The target is the 3'-5' exoribonuclease Rv2179c from Mycobacterium tuberculosis: MRYFYDTEFIEDGHTIELISIGVVAEDGREYYAVSTEFDPERAGSWVRTHVLPKLPPPASQLWRSRQQIRLDLEEFLRIDGTDSIELWAWVGAYDHVALCQLWGPMTALPPTVPRFTRELRQLWEDRGCPRMPPRPRDVHDALVDARDQLRRFRLITSTDDAGRGAAR

The starting design is a 71-residue minibinder: QQFEAIRLANGSLLVYDANGEFVAAAFANGDDDDDDDDDDDDPNVEFPPDIPRPQRRAIIRWLRRTYGLRR

Co-folded model of the target and the binder:
């Protein structure tokens, strides 16, 4: 099963601290949560201006401990299932760190969880930079961005049909 | 006005209005060296720039009453 994810995080050149995660499966399942464990005072001006104001209100019940997010993701990714797991992200190096830290060190990842995230931008470049729809402006929502990544993956992987369309 | 907050693990608060709009952050790591008794100015509370002064005062009073924040 392919999973597309995005995160919002605090980054200071030393550490990466998860704010929120959105995950979308190719079968249409979706997951979104906001961590209760980040320190908002460590956020830079950009995160304070663009990320914190867009987080859901307390009544949404999307706010969870890192432990609960980890347990939710173990269920969502079906780590005990028979299907292989693929992780995908756009420019996902920091997102991969933020995700993996939910289990602690890399050696504590469940055996079925990949130790790397596949890079959607690399796939896009390898396919000749096909034209993509514009991203929504001023969107700093990890679930919205994860949905857009699945949409992009489908467009990128359908570009082999462009040669067939030209012959028609 | 009705406010809600989410308390983060370090004790910081993110404050939302009745419409679900973000209106303040109250930081847990604030210094007790606070010489300001003014309700409309708290160094441990940060507001988005568009929050009017009357609303800032209301939020600070609500935080002090509801969460026991000190000046």
């Amino acid at each position: 099963m392919r999973y597309f994810y995005d995160t919002e995080f605090i980054e200071d050149g030393h550490t990466i601290e998860l704010i929120s995660i959105g995950v979308v499966a190719e079968d249409g399942r979706e997951y979104y949560a906001v961590s209760t464990e980040f320190d908002p005072e460590r956020a830079g001006s950009w995160v304070r201006t663009h990320v914190l104001p867009k987080l859901p209100p307390p009544a949404s019940q999307l706010w969870r401990s890192r432990q609960q997010i980890r347990l939710d993701l173990e269920e969502f990714l079906r780590i005990d299932g028979t299907d292989s797991i693929e992780l995908w992200a756009w420019v996902g190096a920091y997102d991969h760190v933020a995700l993996c830290q939910l289990w602690g060190p890399m050696t504590a990842l469940p055996p079925t969880v990949p130790r790397f995230t596949r890079e959607l931008r690399q796939l896009w470049e390898d396919r000749g930079c096909p034209r993509m729809p514009p991203r929504p402006r001023d969107v700093h929502d990890a679930l919205v961005d994860a949905r857009d990544q699945l949409r992009r993956f489908r467009l990128i992987t359908s570009t082999d049909d462009a040669g067939r369309g030209a012959a028609r | 006005q009705q406010f809600e907050a989410i308390r983060l693990a370090n004790g910081s608060l993110l404050v939302y209005d009745a419409n679900g709009e973000f209106v303040a952050a109250a930081f847990a790591n604030g210094d007790d060296d606070d010489d300001d008794d003014d309700d409309d100015d708290d160094p441990n509370v940060e507001f988005p720039p568009d929050i009017p002064r009357p609303q800032r005062r209301a939020i600070i009073r609500w935080l002090r009453r509801t969460y026991g924040l000190r000046r």

The site is mostly loop and short stretches of helix. Two binder strands cover a nonpolar surface that includes target F38, P40, P56, P57, P58 and W63, while binder loops reach target P53 and the charged target residues E37, D39, E41 and R48.

Every structure and outcome here is a model's prediction, with no laboratory measurement behind it. Each mutant is made from, and compared with, the incumbent, the best design so far. Residues are the binder's unless marked as the target's.

## Mutant 1: E46D

E46D is worth a look, because it is predicted to improve binding. In a loop, E46 forms a salt bridge with target R48, which the shorter aspartate hardly reaches. Meanwhile Y16 gains hydrogen bonds to the backbone of target L55 and P56, so the benefit may be indirect. This mutant becomes the incumbent.

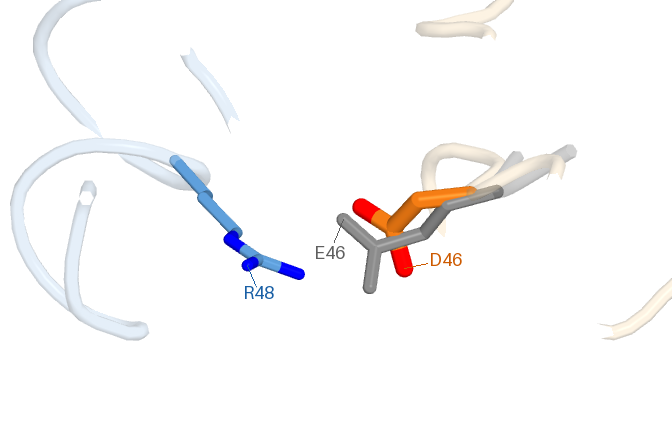
E46D beside target R48, with the old side chain gray, the new one orange and the target's residues blue. These views use one predicted model apiece and draw its polar contacts as dashes; the text follows the consensus of the predictions, so the two can differ.

## Mutant 2: F22Y

Our model estimates that F22Y leaves binding about the same. Either ring at this loop position rests on target L52 and P53, and the added hydroxyl finds no partner. Y16 loses its hydrogen bond to target L55. The incumbent stays.

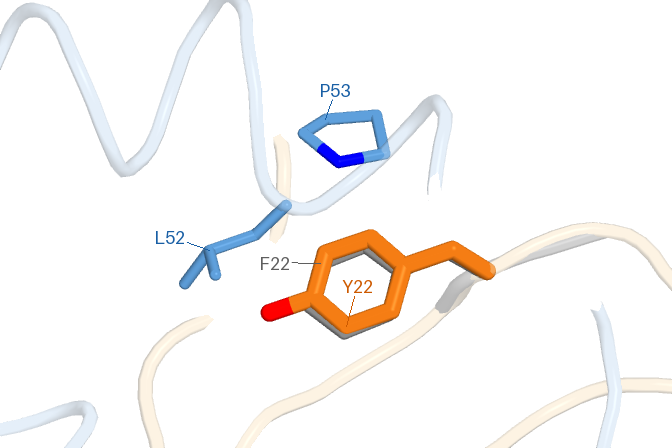
F22Y beside target L52 and P53.

## Mutant 3: L8F

Following L8F, the complex shows essentially unchanged predicted binding. On the first strand, both side chains cover target T36, F38, P40 and W63. Hydrogen bonds to target E41 appear, but A9 loses its hold on target T36 and E37, and L14 leaves target P40. Gains and losses may cancel, and leucine stays.

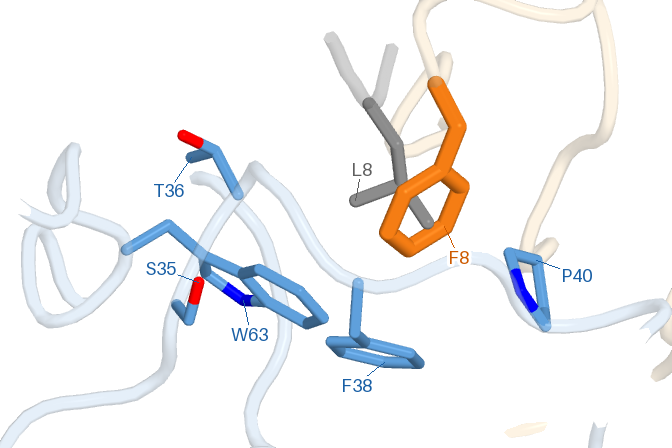
L8F among target S35, T36, F38, P40 and W63.

## Mutant 4: A9S

If you make A9S, predicted binding goes down. This loop residue keeps its backbone hydrogen bond with target T36 and its contact with target E37, so the hydroxyl adds nothing evident. The cost may lie at Y16, which loses both hydrogen bonds to the target backbone.

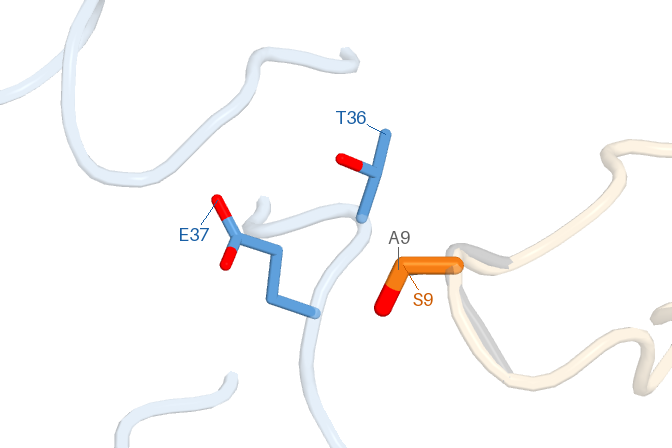
A9S beside target T36 and E37.

## Mutant 5: N29D

N29D is worth a look, because it is predicted to impair binding. Both loop residues only graze target E41, so the contacts offer no explanation. One possibility is repulsion between the new carboxylate and the acidic target residues D39 and E41.

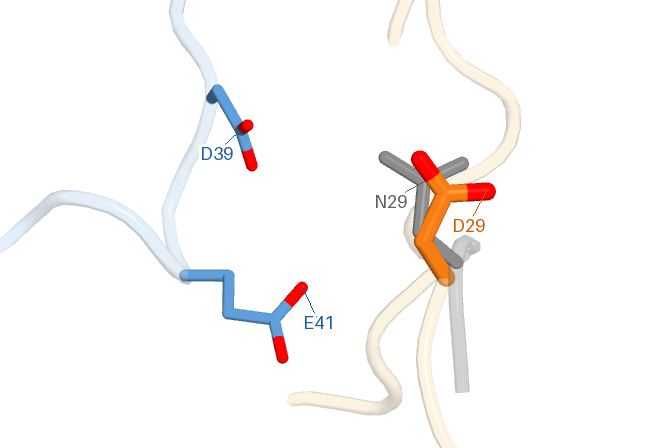
N29D with target D39 and E41.

## Mutant 6: E4A

Our model estimates that E4A diminishes binding. Alanine still meets target P58 from the first strand, and N29 gains a hydrogen bond to target E41. However, Y16 loses its packing against target P56 and both bonds to the target backbone, which may outweigh that gain.

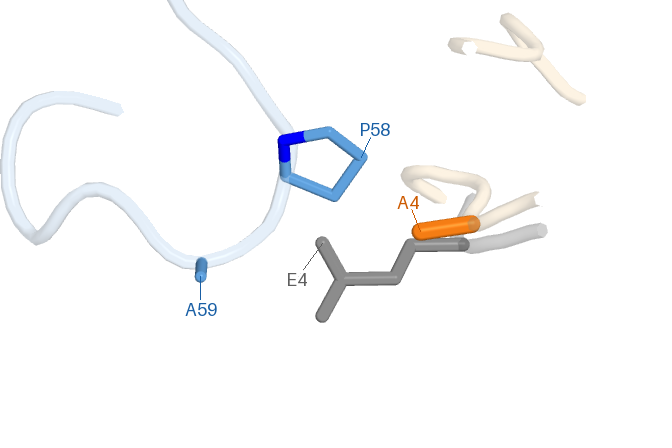
E4A beside target P58 and A59.

## Mutant 7: F22W

Following F22W, the complex shows greatly impaired predicted binding. Tryptophan keeps the contacts with target L52 and P53 and also reaches target R48, but Y16 loses its hold on target L55 and P56. The larger ring may fit only by shifting the neighboring strand.

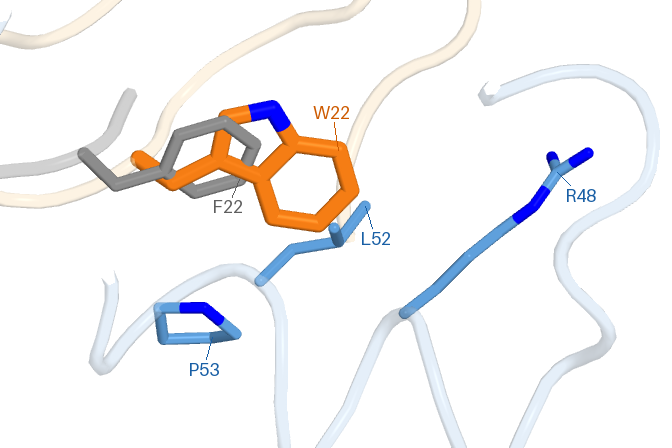
F22W among target R48, L52 and P53.

## Mutant 8: D46Q

If you make D46Q, predicted binding goes down. Glutamine forms a hydrogen bond with target R48, which aspartate only brushes, but gives up the complementary charge. Since glutamate also trails aspartate, this loop may prefer a shorter side chain.

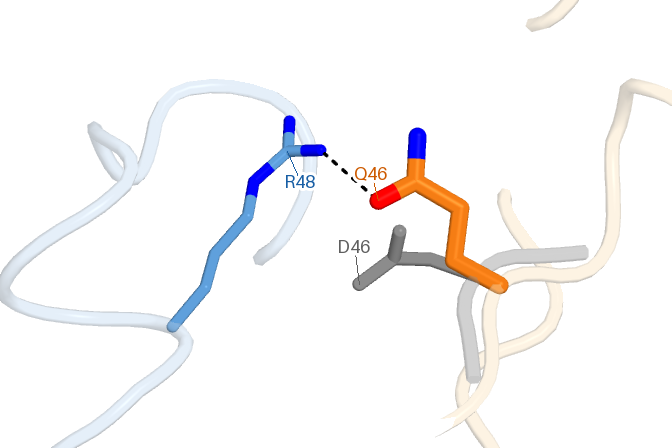
D46Q beside target R48.

## Mutant 9: I6Y

I6Y deserves a look, because it is predicted to impair binding severely. On the first strand, isoleucine sits against target P58 and W63. With tyrosine, the model cannot place the binder reliably, so there are no new contacts to read. A long ring with a polar tip plausibly does not fit here.

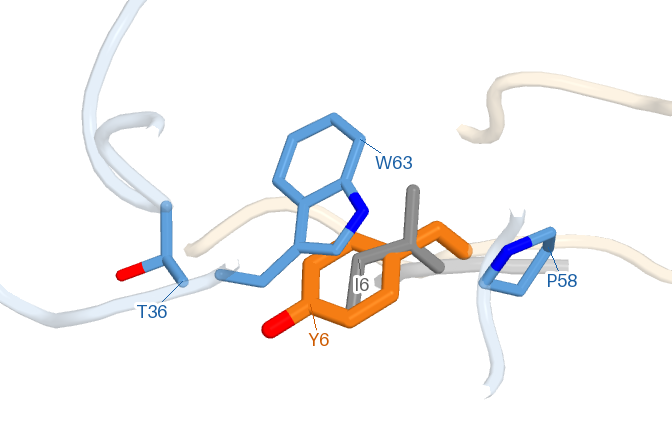
I6Y with target T36, P58 and W63.

## Mutant 10: A5W

Our model estimates that A5W weakens binding. Like alanine, tryptophan at this first-strand position scarcely meets target P58, so its bulk buys no packing. Y16 loses its bond to target L55, but F22Y does the same without penalty, leaving the cause unclear.

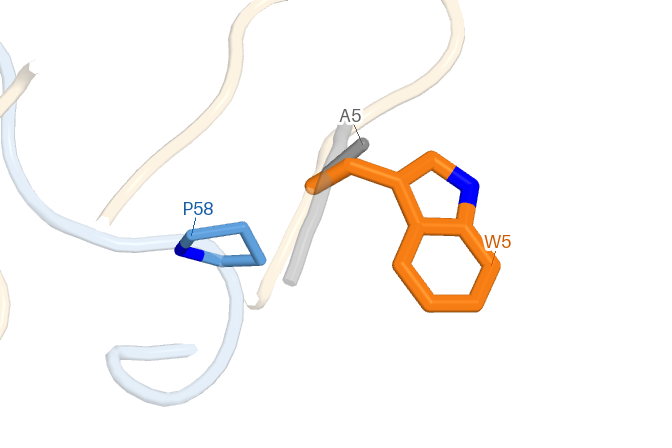
A5W with target P58.

## Mutant 11: F27H

Following F27H, the complex shows much weaker predicted binding. From its loop, phenylalanine spans target P40, E41 and R48, whereas histidine retains only target E41. Y16 also trades its bonds to target L55 and P56 for one to target L52. The smaller, more polar ring probably covers this patch poorly.

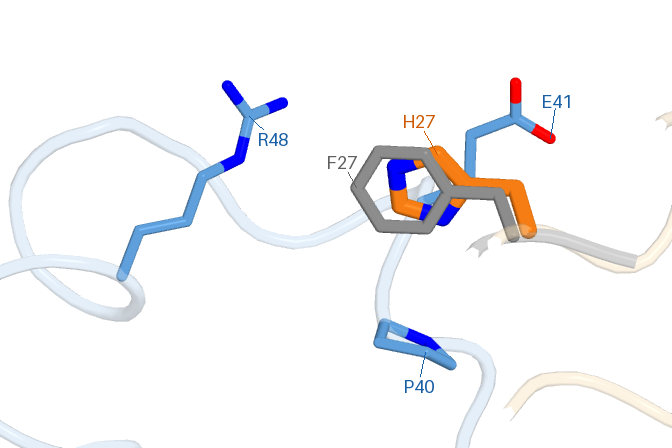
F27H among target P40, E41 and R48.

## Mutant 12: Y16W

If you make Y16W, predicted binding goes up. On the second strand, tryptophan keeps tyrosine's packing along target P56, P57 and P58 and its hydrogen bond to the backbone of target L55. It gives up the bond to target P56 but adds packing against target L55 and W63. The broader ring seems to suit this nonpolar surface, and the replacement joins E46D in the incumbent.

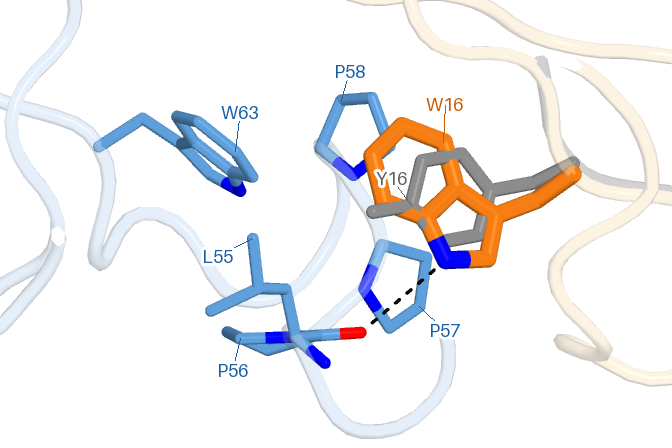
Y16W among target L55, P56, P57, P58 and W63.

## Mutant 13: F22Y

F22Y is worth another look, because alongside W16 it is predicted to improve binding slightly. Both rings again lie on target L52 and P53, so the contacts do not explain the small gain. The incumbent now carries E46D+Y16W+F22Y.

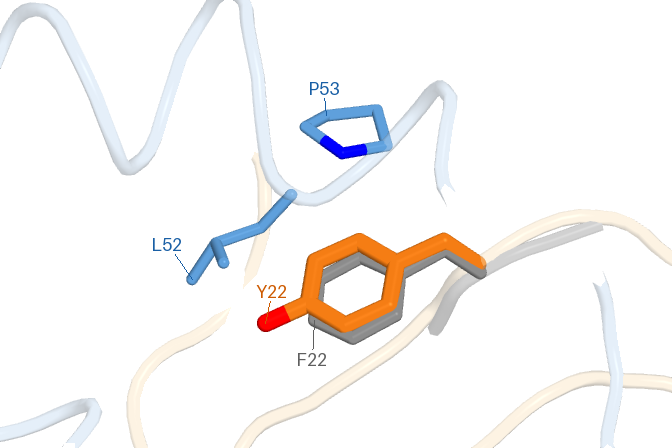
F22Y beside target L52 and P53.

## Mutant 14: Y22E

Our model estimates that Y22E diminishes binding. Glutamate still contacts target L52 and P53 and adds a salt bridge with target R48. Other contacts appear, but E4, W16 and F27 lose packing against target P58, L55 and R48, respectively. The charge pair may draw the binder away from a better fit.

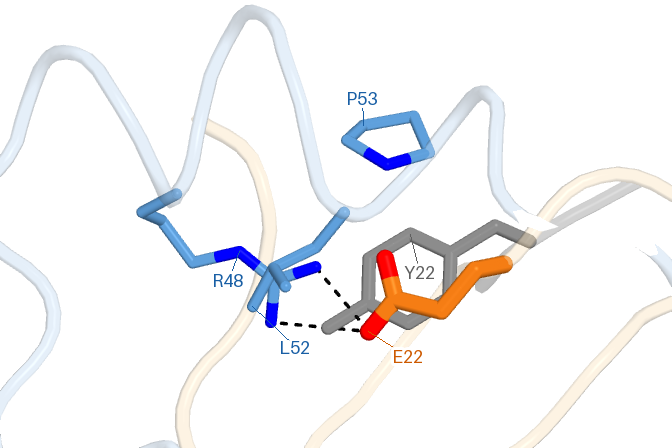
Y22E among target R48, L52 and P53.

## Mutant 15: N29H

Following N29H, the complex shows about the same predicted binding. Histidine, like asparagine, only skims target E41. Both are largely neutral, which fits the idea that charge is the trouble with aspartate here. Asparagine stays.

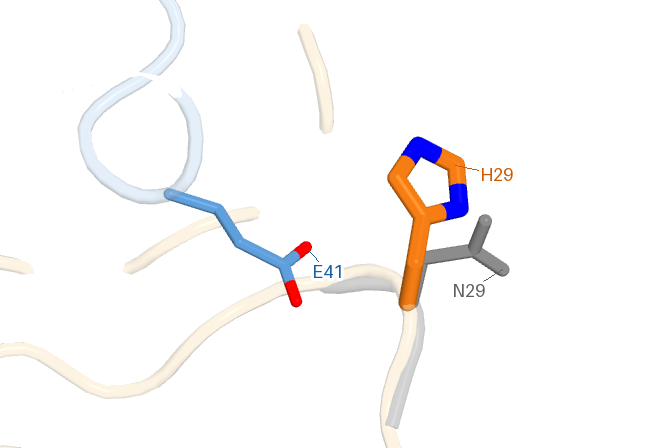
N29H with target E41.

## Mutant 16: Y67H

If you make Y67H, predicted binding stays put. Neither residue makes lasting contact with the target from this position in the binder's helix, which probably explains the indifference. The replacement is not kept.

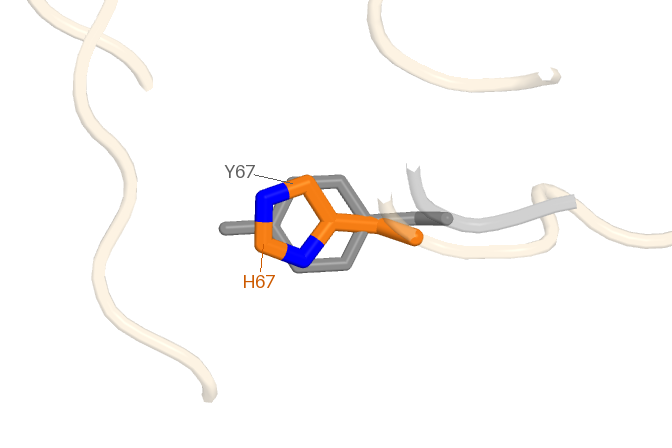
Y67H, with no target residue near enough to draw.

## Mutant 17: Y22N

Y22N merits a look, because it is predicted to impair binding sharply. Tyrosine lies against target L52 and P53, which the small, polar asparagine hardly reaches. D31 also comes close to the like charge of target E41. Lost nonpolar cover and added repulsion may both contribute.

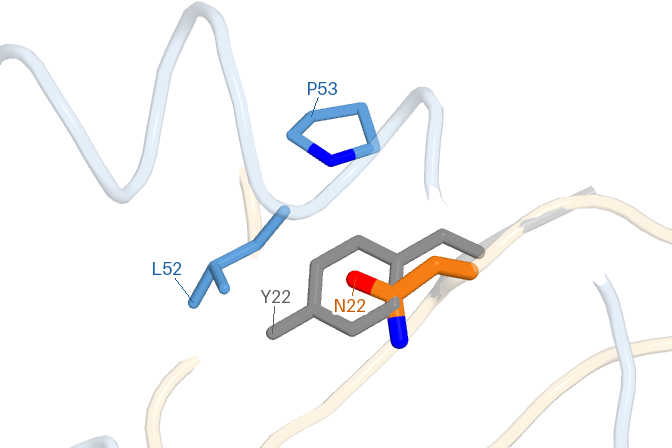
Y22N with target L52 and P53.

## Mutant 18: E4S

Our model estimates that E4S makes little difference to binding. Serine largely gives up glutamate's contact with target P58, and W16 loses its hydrogen bond to target L55. Given alanine's earlier penalty, polarity may matter more here than packing, although the incumbent has since changed. Glutamate stays.

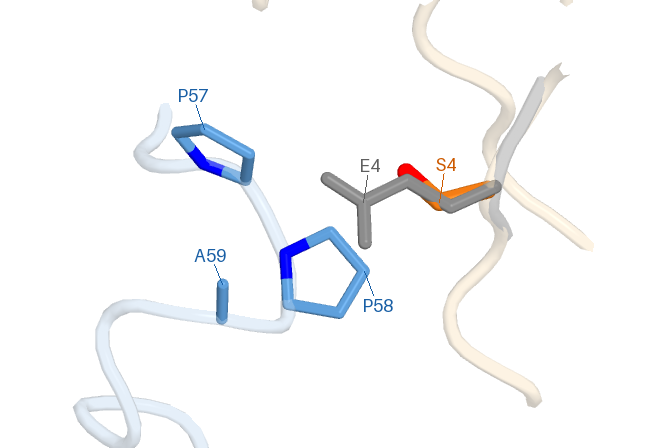
E4S with target P57, P58 and A59.

## What the target wants

The best design carries E46D+Y16W+F22Y: QQFEAIRLANGSLLVWDANGEYVAAAFANGDDDDDDDDDDDDPNVDFPPDIPRPQRRAIIRWLRRTYGLRR

Its predicted binding is far better than the starting design's, and the model is moderately confident of the interface.

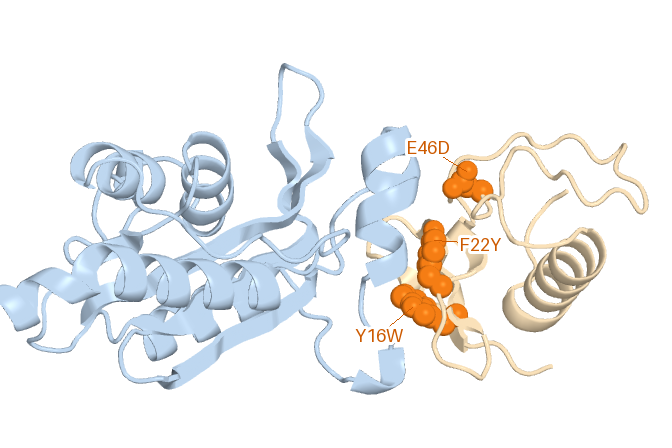
The final complex, with the target pale blue, the binder pale orange and side chains that differ from the start as orange spheres.

The predictions favor a nonpolar strand face, with I6, L8 and L14 together covering target F38, P40, P58 and W63. Position 16 does best with tryptophan, which lies along the target's run of prolines and hydrogen-bonds to the backbone of target L55. Six-membered aromatic rings suit the loops: tyrosine or phenylalanine at 22 over target L52 and P53, and phenylalanine at 27 across target P40, E41 and R48.

Polar contacts complete the modelled interface. A9 pairs backbone to backbone with target T36, and N10 hydrogen-bonds to target D39. Position 46 favors the short, acidic aspartate, which does form a salt bridge with target R48 in the final design.

The predictions disfavor tryptophan at 5 or 22, tyrosine at 6, smaller polar residues at 22 or 27, alanine at 4, serine at 9, and a negative charge at 29, near target E41. They also caution against gaining a local contact at the cost of position 16's hold on the target.